# Fitting an antibody Fv to a BrnT family toxin

A loop proline is the landmark of this site on a bacterial BrnT family toxin. The site also offers a hydrophobic patch and several acidic side chains.

Target sequence: MSVPTTPEFEWDATKARENLKKHGVAFEEALTVFADPLARIFDDPDHSENEQRELIVGHSAQQRLLVVSFTERQPRTRIISAREATTLERRDYEENGPKTTA

Starting Fv: VH: EVQLVQSGAEVKKPGESLKISCKGSGYDFELFFIGWVRQMPGKGLEWMGIIIPVRDDTRYSPSFQGQVTISADKSISTAYLQWSSLKASDTAMYYCAREEVVYKSRRFWGQGTLVTVSS VL: DIQMTQSPSSLSASVGDRVTITCRASQSVDRYLNWYQQKPGKAPKLLIYAISRPWSGVPSRFSGSGSGTDFTLTISSLQPEDFATYYCQQGYKGPLTFGQGTKVEVK

All structures and outcomes here are computed, not measured. HC and LC mark the binder's heavy and light chains, each numbered sequentially. The baseline is the best design so far.

## 1. HC L31V

HC L31 rests against target L31. What if it becomes valine?

Result: The mutant ranks lower and cannot be placed reliably on the target. Valine may be too short to reach the target leucine.

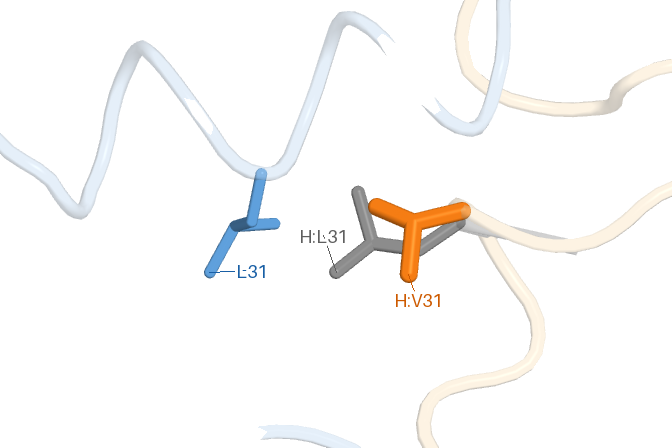
HC L31V beside target L31, with the old side chain gray, the new one orange and the target blue. In every panel, a dashed line is a polar contact in that particular model; the text goes by what most predictions agree on, which may be fewer bonds.

## 2. LC R53H

Can histidine replace LC R53, which forms a salt bridge with target E54?

Result: The predicted effect is negative, and the pose is uncertain. Shorter and mostly neutral, histidine probably cannot sustain the bridge.

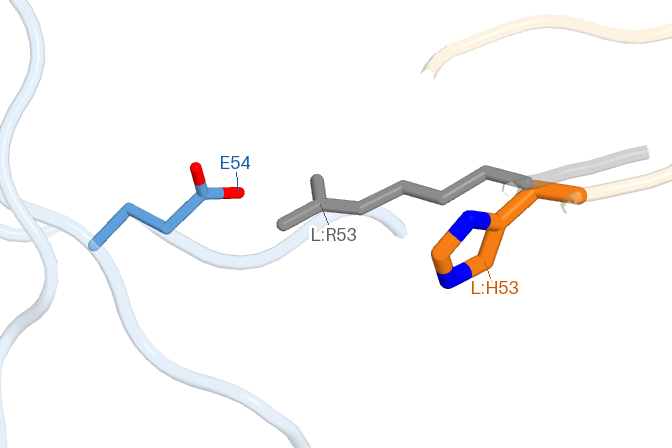
LC R53H beside target E54.

## 3. HC R107D

HC R107 pairs with target E72. What does reversing its charge with aspartate do?

Result: The change is predicted to be damaging. No dependable pose emerges, plausibly because the two acids repel.

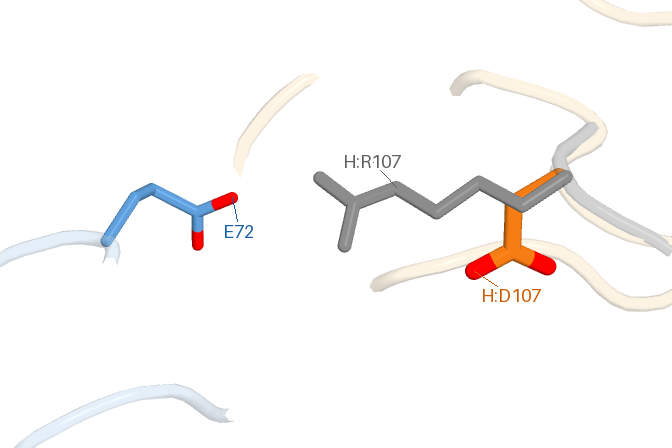
HC R107D, overlaid on the baseline pose, with target E72.

## 4. HC F33M

HC F33 lies against target A35 and P37. How does methionine compare?

Result: It ranks higher and becomes the baseline. Methionine keeps only the P37 contact, while HC K104 settles against P37 and HC R55 gains a hydrogen bond to the target T32 backbone. A flexible chain may let its neighbours fit more closely than the ring does.

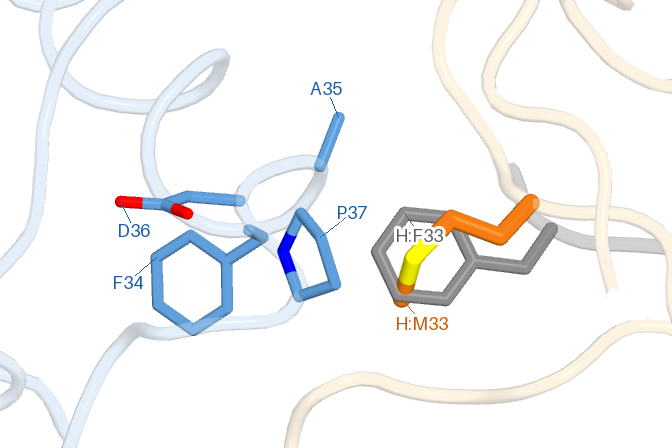
HC F33M with target F34, A35, D36 and P37.

## 5. HC K104R

HC K104 touches target P37 and hydrogen-bonds to its backbone. What happens with arginine?

Result: The predicted effect is positive, and the change is kept. The contacts are the same, so they do not explain the gain.

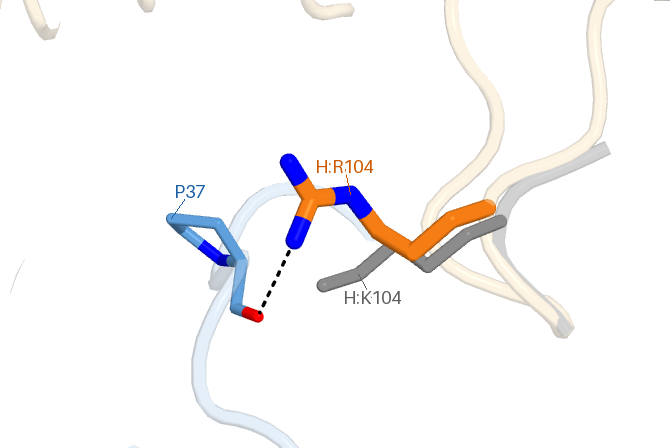
HC K104R beside target P37.

## 6. HC Y103Q

HC Y103 leans on target I41 and hydrogen-bonds to target E54. How does glutamine fare?

Result: The mutant ranks far lower, with no trustworthy pose. Glutamine can form hydrogen bonds, but likely lacks the reach and flat surface to serve both partners.

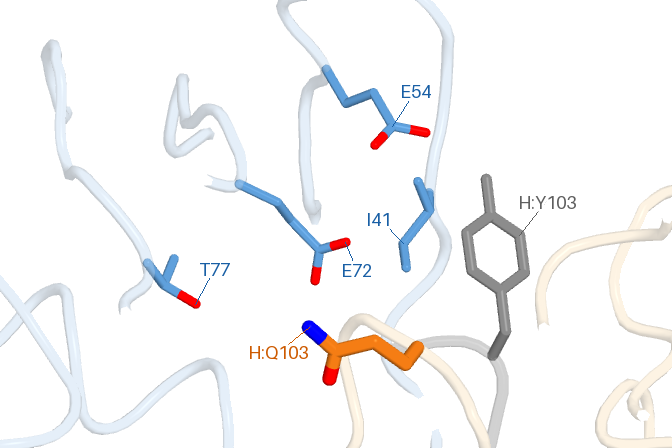
HC Y103Q, overlaid on the baseline pose, with target I41, E54, E72 and T77.

## 7. HC I52L

HC I52 covers target A35 and P37. What does its isomer leucine do?

Result: Leucine is predicted to be damaging. It only grazes both residues. HC Y103 gains packing against target E54, but HC L31, I50 and R55 lose their contacts with target L31, P37 and T32, respectively. Where the side chain branches seems to affect the wider fit.

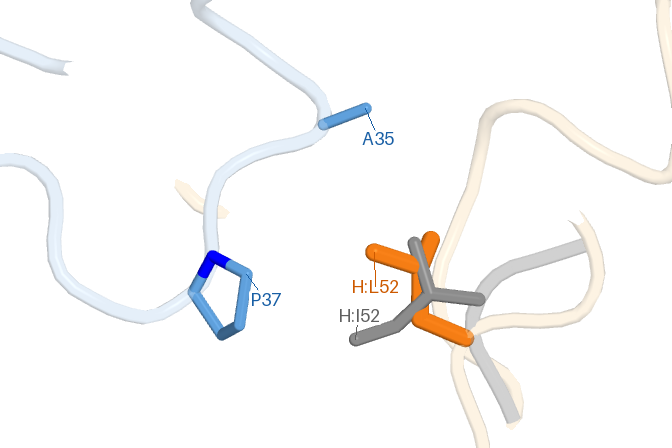
HC I52L with target A35 and P37.

## 8. LC W55F

LC W55 sits against target Q74. What if its ring shrinks to phenylalanine?

Result: The change is predicted to be tolerated, without gain, so the baseline stays. The Q74 contact fades, while HC R55 gains a hydrogen bond to the target S60 backbone. The two may offset each other.

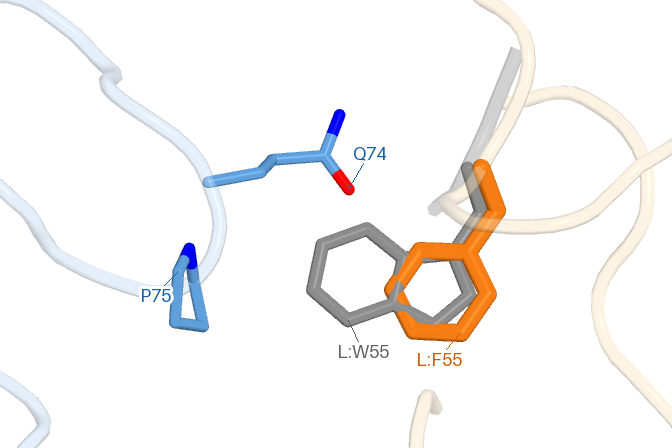
LC W55F with target Q74 and P75.

## 9. LC Y49F

Framework residue LC Y49 touches target E72 and hydrogen-bonds to both E72 and Q74. What does removing its hydroxyl do?

Result: The predicted effect is negative. Phenylalanine makes no lasting target contact, suggesting that the hydroxyl ties the ring to this polar surface.

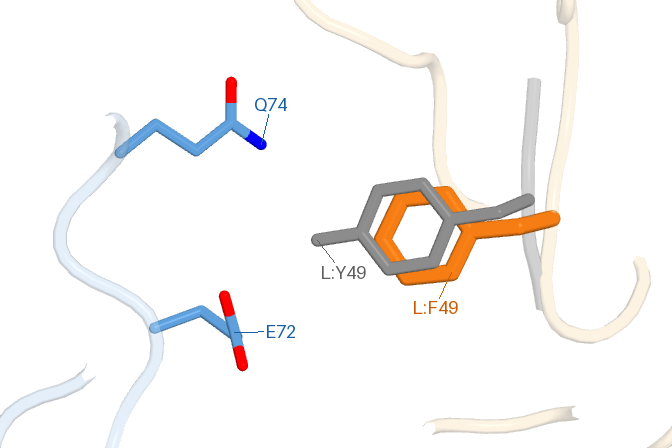
LC Y49F with target E72 and Q74.

## 10. HC V102R

In CDR-H3, HC V102 meets target F34 and I41. How does arginine fare there?

Result: It ranks lower. Arginine keeps those contacts, reaches target F70 and E72, and forms salt bridges with E54 and E72, but HC R104 loses its hydrogen bond to target P37. Fitting a long, charged chain into a hydrophobic patch may cost more than the bridges return.

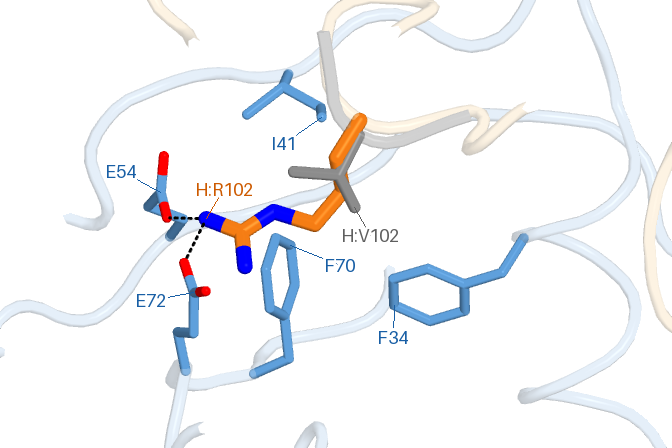
HC V102R with target F34, I41, E54, F70 and E72.

## 11. HC D28S/V102I

HC D28 has no stable partner, and HC V102 touches target F34 and I41. What do serine and isoleucine do together?

Result: The pair is predicted to be advantageous and is carried forward. Serine hydrogen-bonds to target E8 through backbone and side chain, while isoleucine extends the packing to target F70 and E72. HC R98 loses its salt bridge to E8, and LC P54 its hydrogen bond to target Q74. Removing an acid near E8 or filling the patch could help, but neither change is tested alone.

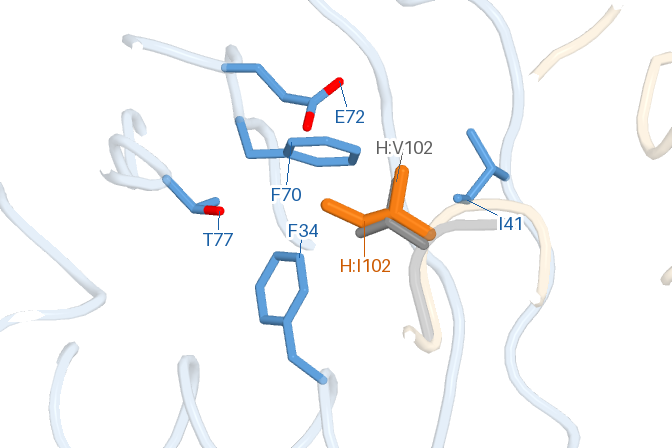
HC V102I with target F34, I41, F70, E72 and T77.

## 12. LC Y32M

LC Y32 hydrogen-bonds to the target I41 backbone. What follows if it becomes methionine?

Result: The predicted effect is strongly negative. Methionine finds no steady partner, and the missing hydroxyl bond is the likely cause.

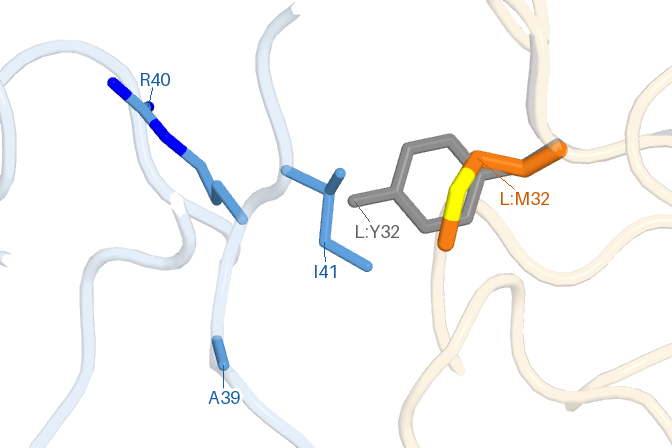
LC Y32M with target A39, R40 and I41.

## 13. LC R31K

LC R31 forms salt bridges with target D43 and E54. How does lysine compare?

Result: It ranks about level, and arginine stays. Lysine bridges only to D43, which appears to be enough.

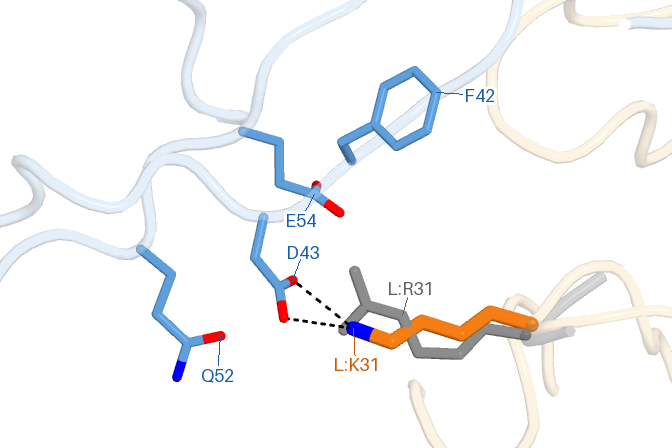
LC R31K with target F42, D43, Q52 and E54.

## 14. HC R104L

HC R104 hydrogen-bonds to the target P37 backbone. What if leucine takes its place?

Result: Leucine is predicted to be tolerated, though it is not adopted. It merely brushes P37, so the hydrogen bond seems dispensable in this baseline.

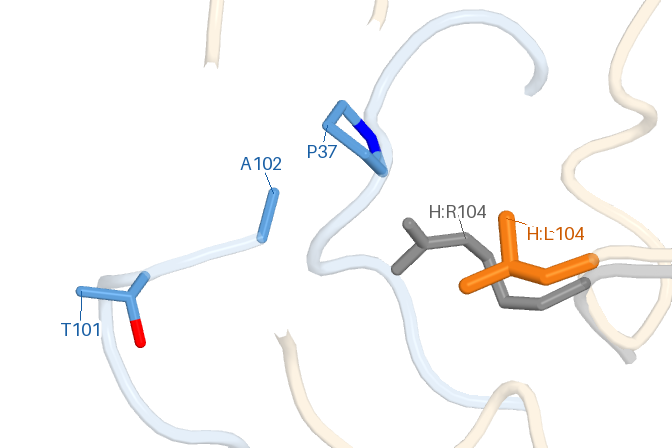
HC R104L with target P37, T101 and A102.

## 15. HC and LC baseline with LC R31T

What does threonine do in place of LC R31, the partner of target D43 and E54?

Result: This mutant ranks lower. Threonine holds neither acid. Together with the lysine result, this suggests that the position needs a long, positive side chain.

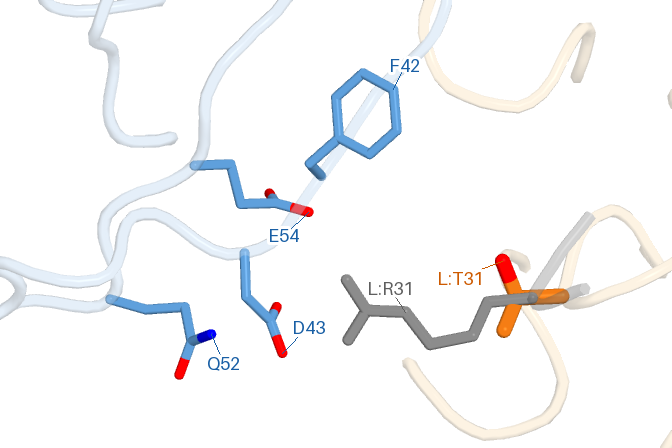
LC R31T with target F42, D43, Q52 and E54.

## 16. HC V101A

HC V101 contacts target F34 and I56. What happens when it is trimmed to alanine?

Result: The change is predicted to be advantageous and joins the baseline. Alanine retains only F34, while HC M33 gains contact with target A35. Less bulk may let the neighbouring loop sit closer.

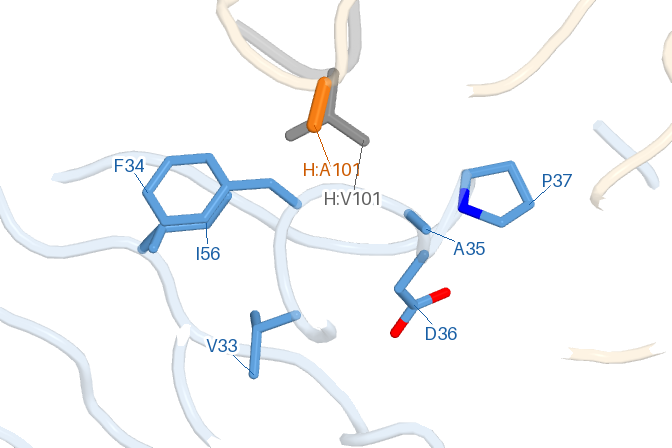
HC V101A with target V33 through P37 and I56.

## 17. LC G94Y

LC G94 skims the target's tail at T100, T101 and A102. What does a tyrosine do here?

Result: The predicted effect is neutral, so glycine stays. Tyrosine touches target P37 and L38 and hydrogen-bonds to the P37 backbone, and HC R104 gains a bond to the target A39 backbone. However, HC I50 and R104 stop packing against P37, so the ring probably just trades one set of contacts for another.

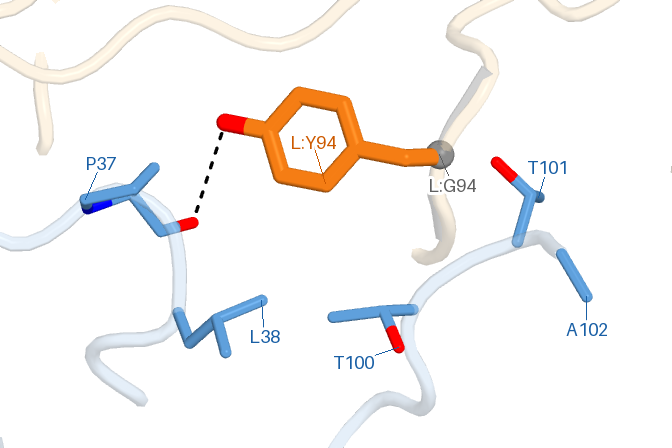
LC G94Y with target P37, L38, T100, T101 and A102.

## What does this target want from a binder?

The best design is mutant 16, which carries HC D28S/F33M/V101A/V102I/K104R and the original LC. It ranks far higher than the start, and its interface is predicted with confidence.

Final Fv: VH: EVQLVQSGAEVKKPGESLKISCKGSGYSFELFMIGWVRQMPGKGLEWMGIIIPVRDDTRYSPSFQGQVTISADKSISTAYLQWSSLKASDTAMYYCAREEAIYRSRRFWGQGTLVTVSS VL: DIQMTQSPSSLSASVGDRVTITCRASQSVDRYLNWYQQKPGKAPKLLIYAISRPWSGVPSRFSGSGSGTDFTLTISSLQPEDFATYYCQQGYKGPLTFGQGTKVEVK

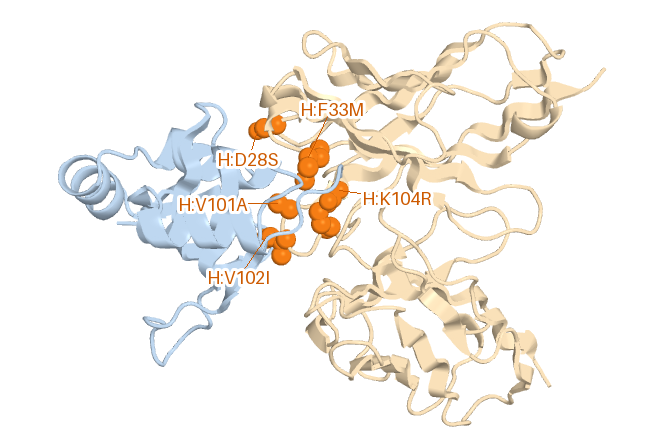
The final complex, with the target pale blue, the binder pale orange and the changed side chains as orange spheres.

Around target P37 and F34, the predictions favor nonpolar side chains whose shape matters more than their size: methionine at HC 33, isoleucine at HC 52 and alanine at HC 101. Leucine at HC 31 suits target L31. Isoleucine at HC 102 and serine at HC 28 are supported only as a pair.

Opposite target D43, E54 and E72, they favor long, positive side chains: arginine at HC 107 and LC 53, and arginine or lysine at LC 31. They also favor hydrogen-bonding tyrosines at HC 103, LC 32 and LC 49, with replacement of the first two bringing the largest predicted losses. HC 104, LC 55 and LC 94 allow some variation.

The predictions argue against stripping those hydroxyls, removing or reversing those charges, and putting arginine into the hydrophobic patch. Extra contacts alone do not ensure a higher rank, especially when they displace existing ones.